User: The target is TrmO, a tRNA (N6-threonylcarbamoyladenosine(37)-N6)-methyltransferase from Betaproteobacteria, possibly just one domain of it. The binder is a nanobody, and both chains are numbered sequentially.

Target: MNTPDLNDAFTLRPIGRVRTPWRQLQDCPRGVRGLGEPAWLEIDPAFEDALLGIEQASHLHVLYWLHQAPRQTLRRPTPHDGVLRGVFATRSPQRPNPIGMAVAQRLRREGARLLVSGLDCLDGTPLIDIKPYLPQADCVPGATLAWQPAPVPVPAPAP

Starting nanobody: QVQLQESGGGLVQAGGSLRLSCAASGSIFSDNLMGWYRQAPGKQRELLASITSDGVTIYADSVKDRFTISRDNAKNTVYLQINSLKPEDTAVYYCNSYDLDDPSPDGIYWGQGTQVTVSS

The two are predicted to dock like this:
Amino acid sequence: MNTPDLNDAFTLRPIGRVRTPWRQLQDCPRGVRGLGEPAWLEIDPAFEDALLGIEQASHLHVLYWLHQAPRQTLRRPTPHDGVLRGVFATRSPQRPNPIGMAVAQRLRREGARLLVSGLDCLDGTPLIDIKPYLPQADCVPGATLAWQPAPVPVPAPAP
Amino acid sequence: QVQLQESGGGLVQAGGSLRLSCAASGSIFSDNLMGWYRQAPGKQRELLASITSDGVTIYADSVKDRFTISRDNAKNTVYLQINSLKPEDTAVYYCNSYDLDDPSPDGIYWGQGTQVTVSS
């Protein structure tokens, strides 16, 4: 029986890195963050064999490490409304394990690198893992988050 | 060394259109991401649209319905068609090029900009 002790550390092996034009947030023009411009996922050659069949997935879950984020924060005010929330109820990078996540569209493959869109990272961001997006398992169209506006705009009334 | 020259700016009435061009020369990358940006006086430069060499496009939400990016790889030129112009679109418009063959932050190059002025 191999139940991990919660006080034990686990070692993650980065599988590669993200390549973008932006080394630091101060270098980013306005609007670059959140847009998800095409960017490379560079996979370490030691893991290239794990890309076999990746072209069959149109979209990928991408997990990455926000290595500059503080790791001691458990609660903080949410920026848009100032309400104090636990970090697990938010997507704050400040959390015990600063794992970033995005669903990215795979645009093309060139050997051990994948061009994707929908990923908003600084250059050199370490990659943790890649998984295919499974539409039948991963889509939850009825999901809600009470402190966030509805994601779909209401159509304007006809004139 | 990539050199970028924007053109096609000018004075236009609200509701009008312009087609901006950005010609690339010098050590042109075979695979690059080209983008259009703008900067109004006293404001930070903002991204409008970008396009890969194989035609994948990204648009800022604020311009998605009015602006169209395209490119002609044979001429090493990227275009921005800007329609339904409003006075708030007044800015200097810049293009850039980012090397996707050997990607690094040092492989980004900017043009000098072209002025667009929209009168009411």

What is the site like?

Expert: It spans strands and loops, mixing exposed arginines with nonpolar patches of proline, leucine and tryptophan. All structures and binding outcomes here are computational estimates, not measurements.

User: What does Asp106→Leu in the nanobody do?

Expert: Asp106, in CDR3, forms a salt bridge with target Arg23. The change is predicted to be strongly deleterious. No reliable pose emerges, perhaps because leucine cannot pair with that charge.

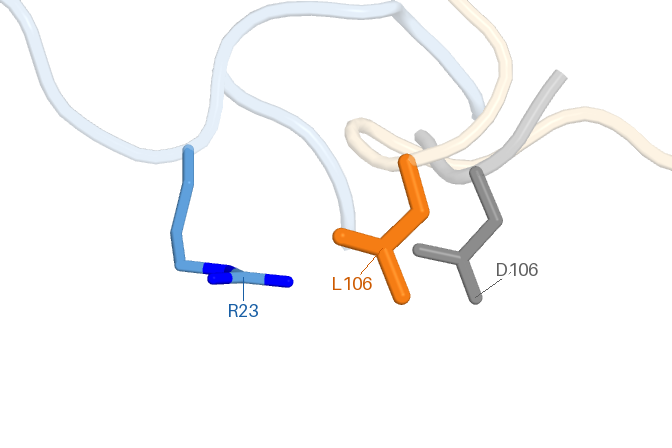
Asp106→Leu beside target Arg23, with the old side chain gray, the new one orange and target residues blue. Only one of the repeated predictions is pictured each time, with dashes for its possible hydrogen bonds; the description keeps to bonds found in a majority of the models.

User: And Pro103→Tyr?

Expert: This CDR3 proline rests against target Arg19 and Trp40, its backbone hydrogen-bonding to Arg19. The calculation strongly disfavors tyrosine. The mutant's placement is uncertain; proline's compact, rigid ring may be needed to shape the loop.

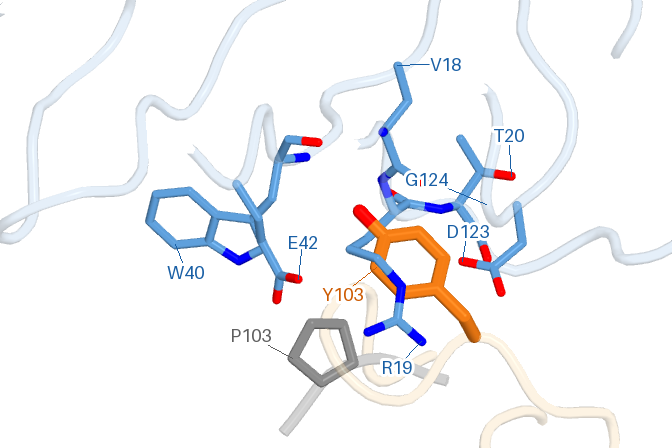
Pro103→Tyr overlaid on the earlier pose, near target Arg19 and Trp40.

User: What about Leu100→Phe?

Expert: The backbone of Leu100, in CDR3, hydrogen-bonds to target Trp40 and Arg113. Phenylalanine is computed to be highly unfavorable. Its contacts cannot be assigned, but the ring might push that backbone out of position.

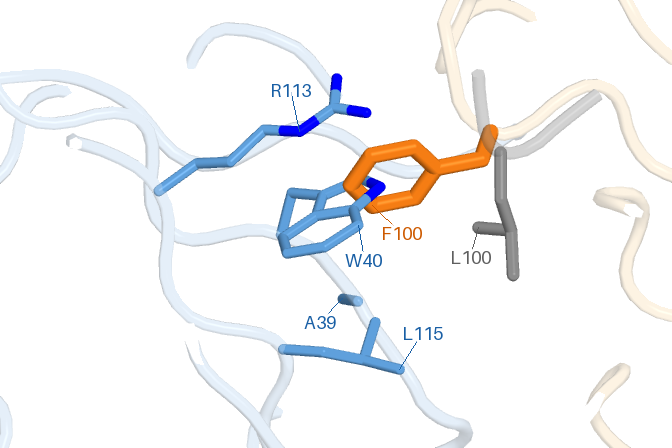
Leu100→Phe overlaid on the earlier pose, near target Trp40, Arg113 and Leu115.

User: How does Val56→Met fare?

Expert: Val56, in CDR2, touches target Leu107. The modelled interface deteriorates. Although binder Trp110 gains contact with target Trp22, methionine still reaches only Leu107, probably adding flexibility for little return.

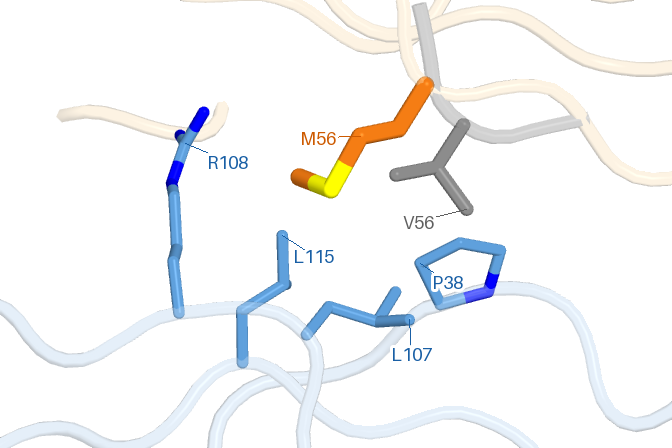
Val56→Met with target Pro38, Leu107, Arg108 and Leu115.

User: And Asp31→Gln?

Expert: Asp31, in CDR1, makes a salt bridge with target Arg108 while lying near the like-charged Glu110. Glutamine is predicted to be severely deleterious. The complex cannot be modelled reliably, suggesting that the attraction matters more than the repulsion.

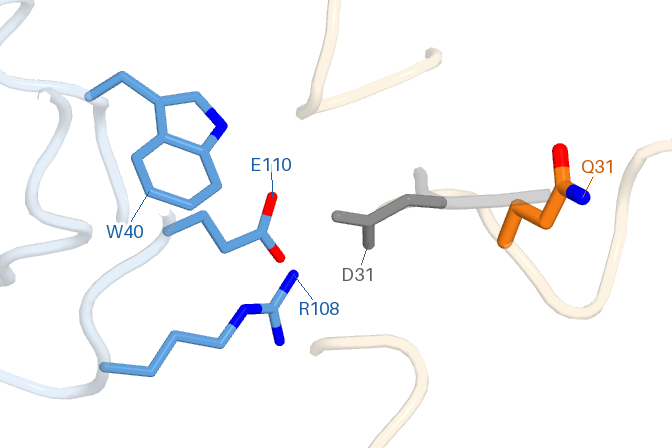
Asp31→Gln with target Trp40, Arg108 and Glu110.

User: What happens with Thr52→Asp?

Expert: Thr52, in CDR2, lies against target Pro38. The change is strongly disfavored by the calculation. No dependable pose results, possibly because a carboxylate is costly to strip of water beside a nonpolar patch.

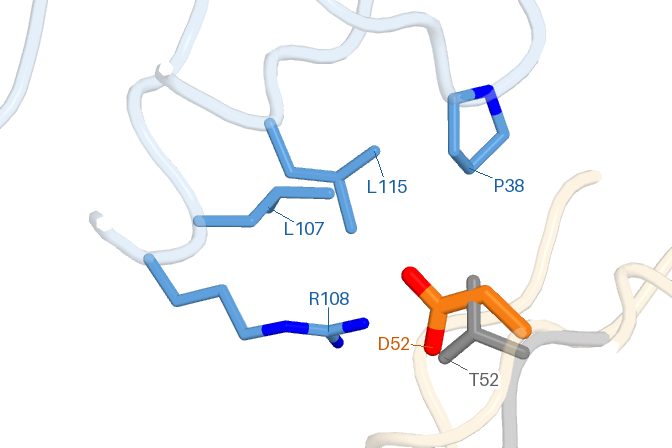
Thr52→Asp overlaid on the earlier pose, near target Pro38, Leu107, Arg108 and Leu115.

User: And Asp101→Tyr?

Expert: Asp101, in CDR3, hydrogen-bonds through its backbone to target Arg113. Tyrosine is computed to be very unfavorable. The pose is uncertain, and a backbone contact alone does not explain why this side chain matters.

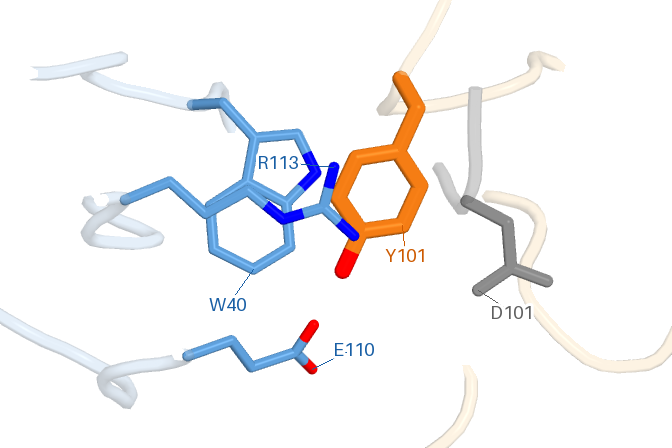
Asp101→Tyr overlaid on the earlier pose, near target Trp40, Glu110 and Arg113.

User: What about Val56→Tyr?

Expert: In the starting design, still the running best, Val56 meets just target Leu107. Tyrosine is predicted to be beneficial, and this mutant becomes the running best. It keeps Leu107, adds packing with target Pro38 and Ser117, and hydrogen-bonds to Gln105 and Ser117. A rigid ring with a polar tip seems to suit this nonpolar patch and its polar rim.

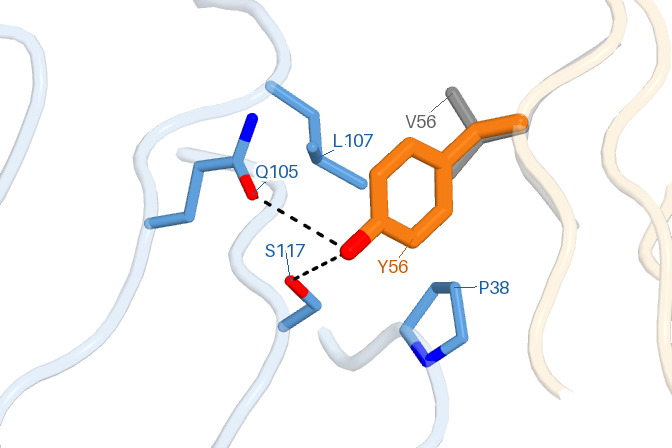
Val56→Tyr with target Pro38, Gln105, Leu107 and Ser117.

User: On that background, what does Ile58→Val do?

Expert: Ile58, in CDR2, contacts target Leu35, Glu37 and Pro38. The change is predicted to be neutral, so isoleucine stays. Valine retains only Leu35, suggesting that the other contacts contribute little.

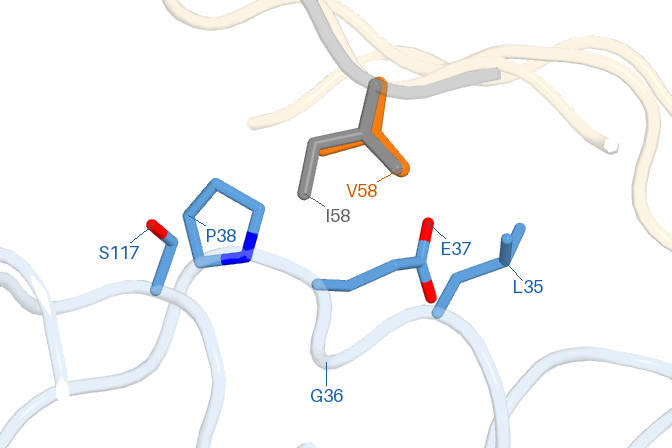
Ile58→Val with target Leu35, Glu37 and Pro38.

User: And Tyr56→Ile?

Expert: Tyr56 covers target Pro38, Leu107 and Ser117, with hydrogen bonds to Gln105 and Ser117. The calculation disfavors isoleucine. Like valine and methionine, it touches only Leu107, so hydrophobicity alone apparently cannot replace tyrosine's reach and hydroxyl.

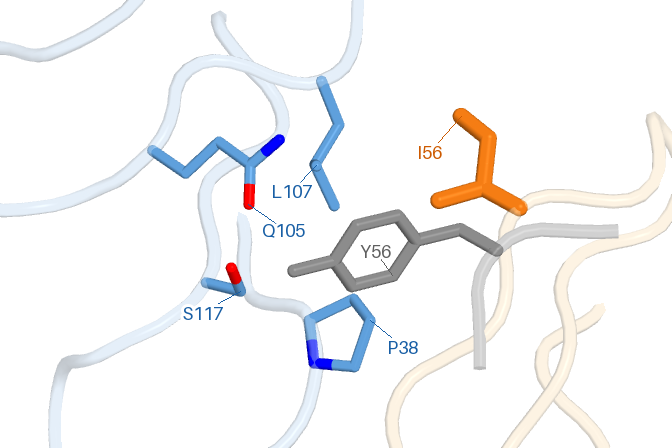
Tyr56→Ile with target Pro38, Gln105, Leu107 and Ser117.

User: How about Leu33→Met?

Expert: Leu33, in CDR1, sits against target Pro38. The modelled interface deteriorates sharply. There is no trustworthy pose to inspect, but leucine's branched shape may fit the proline in a way that flexible methionine cannot.

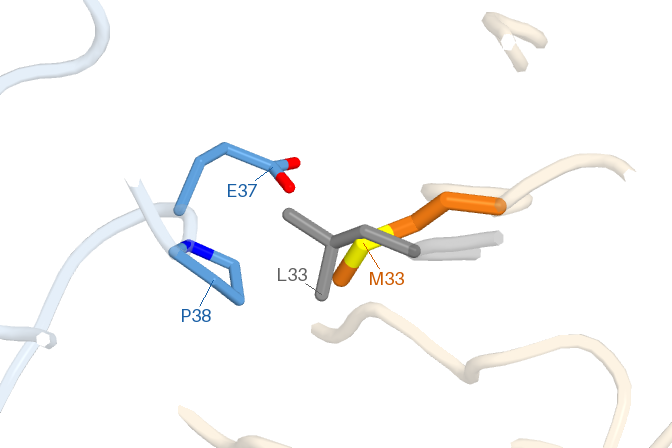
Leu33→Met with target Glu37 and Pro38.

User: And Ser50→Tyr?

Expert: Ser50, in CDR2, hydrogen-bonds to target Glu37. Tyrosine is predicted to be strongly deleterious. The binder has no clear placement, plausibly because the ring overfills a space suited to serine.

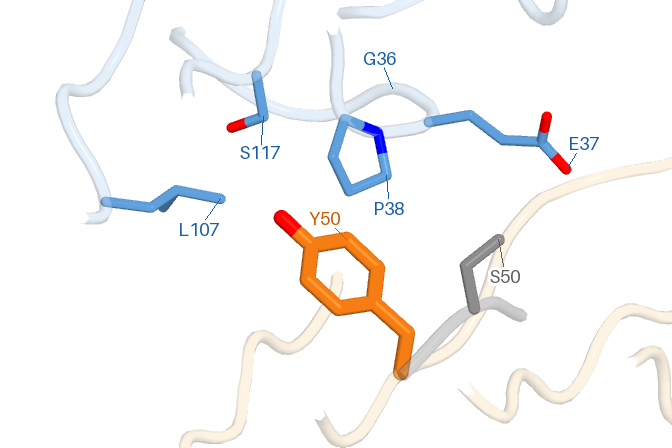
Ser50→Tyr with target Gly36, Glu37 and Pro38.

User: What does Thr52→Leu do?

Expert: Thr52 still touches target Pro38. Leucine is favored by the calculation and joins Tyr56 in the running best. It contacts both Pro38 and target Leu115, while binder Tyr98 gains a hydrogen bond to the target's Thr20 backbone. Binder Asp54 loses its salt bridge to target Arg108, and Tyr56 its bond to Gln105. Better nonpolar coverage probably outweighs those losses, consistent with aspartate's result here.

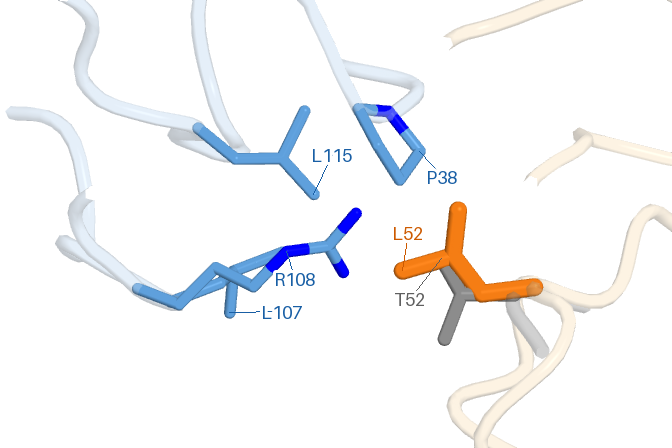
Thr52→Leu with target Pro38, Leu107, Arg108 and Leu115.

User: And Leu100→Ile?

Expert: Leu100 has its backbone bonds to target Trp40 and Arg113. Isoleucine is computed to be unfavorable. It gains target Leu115 but loses the Arg113 bond. Among other shifts, binder Leu52 leaves Leu115 and Tyr98 leaves target Thr20, although Tyr56 regains Gln105. Branching next to the backbone may distort the loop; together with phenylalanine's result, this suggests a strict shape requirement.

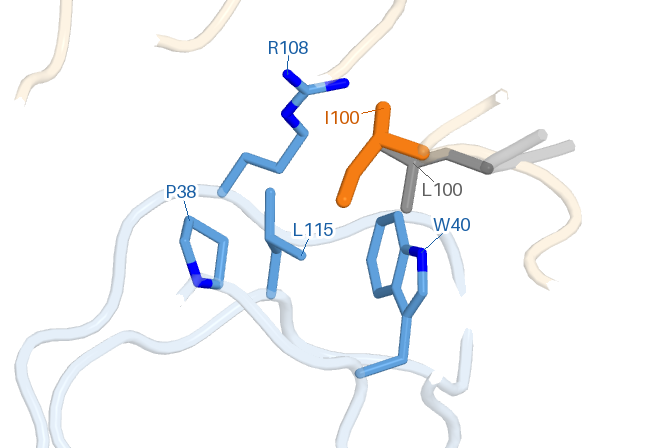
Leu100→Ile with target Pro38, Trp40, Arg108 and Leu115.

User: What about Ser104→Leu?

Expert: Ser104, in CDR3, only grazes target Arg19 and Arg23. The modelled interface deteriorates greatly. Leucine merely brushes target Arg19 and Pro21, while binder Pro105 loses Pro21, framework Gln44 loses target Cys28 and Arg30, and binder Asp101 nears the like-charged target Glu110. The larger side chain may shift how the whole nanobody sits.

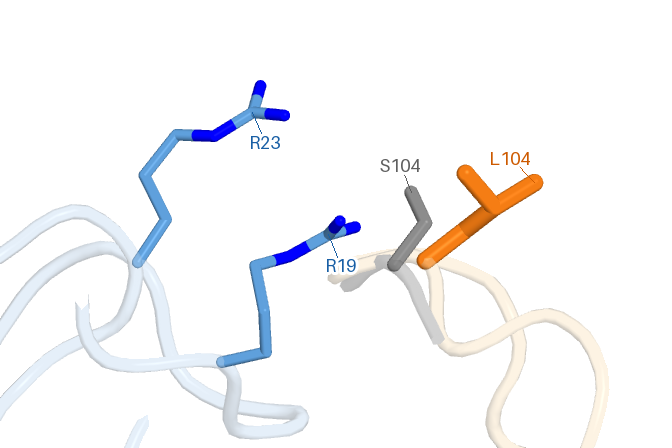
Ser104→Leu with target Arg19 and Arg23.

User: And Ser104→Glu?

Expert: The serine again starts in faint contact with those arginines. Glutamate is predicted to be deleterious. It forms a salt bridge with target Arg19, and binder Tyr56 regains its bond to Gln105, so the contacts do not explain the result. Perhaps this turn prefers a small residue.

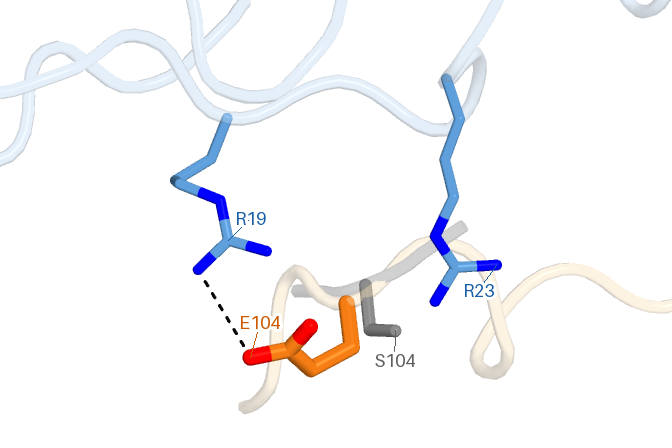
Ser104→Glu with target Arg19 and Arg23.

User: How does Tyr98→Trp fare?

Expert: Tyr98, in CDR3, lies over target Thr20 and Pro21 and hydrogen-bonds to the Thr20 backbone. The modelled interface improves, and Trp98 is carried into the running best. It gives up that bond but extends its packing to target Arg19, while binder Trp110 gains target Trp22. The broader ring probably offers more than the hydroxyl does.

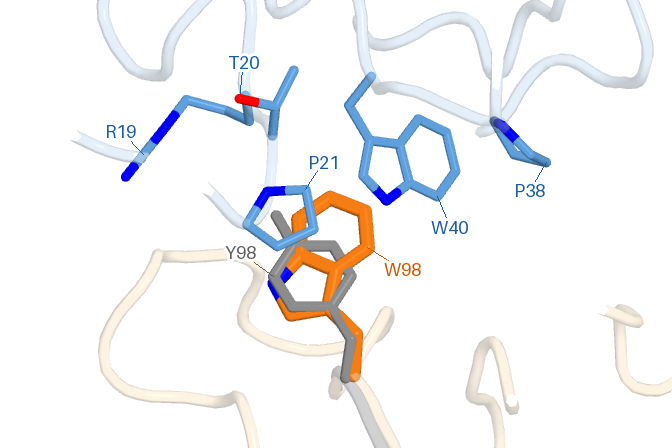
Tyr98→Trp with target Arg19, Thr20 and Pro21.

User: And Ile108→Val?

Expert: Ile108, in CDR3, touches target Pro21 and Trp22. The change is computed to be about neutral, leaving the running best unchanged. Valine keeps only Pro21, so this position's contact with Trp22 seems dispensable.

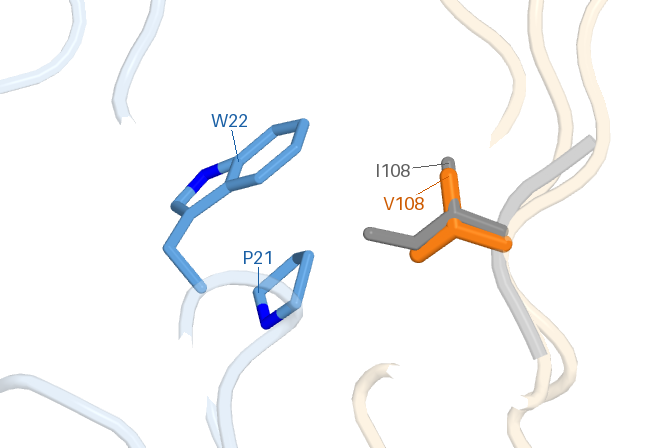
Ile108→Val with target Pro21 and Trp22.

User: Which design is best overall?

Expert: The one carrying Thr52→Leu, Val56→Tyr and Tyr98→Trp. The calculation strongly favors it over the start, and its interface is predicted with confidence.

Final nanobody: QVQLQESGGGLVQAGGSLRLSCAASGSIFSDNLMGWYRQAPGKQRELLASILSDGYTIYADSVKDRFTISRDNAKNTVYLQINSLKPEDTAVYYCNSWDLDDPSPDGIYWGQGTQVTVSS

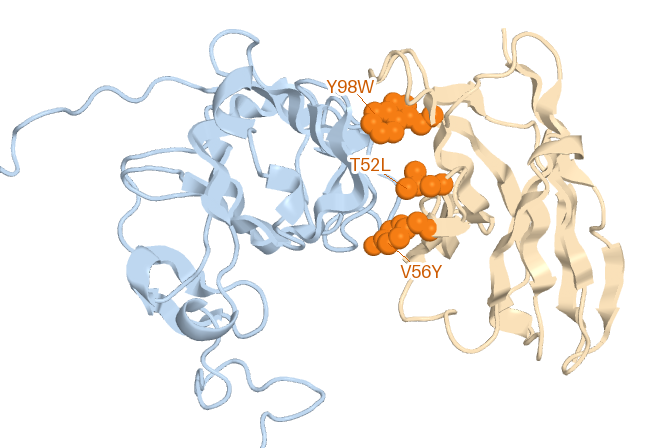
The final complex, with the target pale blue, the binder pale orange and the changed side chains as orange spheres.

User: So what does this target want from a binder?

Expert: The predictions favor fuller coverage of two patches. Around target Pro38, Leu107 and Leu115, they favor leucine at binder positions 33 and 52, and tyrosine at 56, whose hydroxyl reaches target Ser117. Over target Arg19 to Pro21, they favor a broad aromatic ring at binder position 98.

They also favor keeping binder Asp31 and Asp106 opposite target Arg108 and Arg23, a small hydrogen-bonding residue at 50 facing target Glu37, and CDR3's Leu100, Asp101, Pro103 and Ser104, which probably hold the loop's backbone against the target. Framework residues 44 to 47 engage the target loop around Arg30 in the model, though no mutant probes them. Binder positions 58 and 108 tolerate valine.

The predictions argue against neutralizing the salt-bridging aspartates at 31 and 106, placing an acid at 52, or putting aromatic rings at 50, 100, 101 or 103. Even conservative replacements at 33 and 100 are disfavored, and position 104 shows that a new salt bridge need not improve the modelled interface.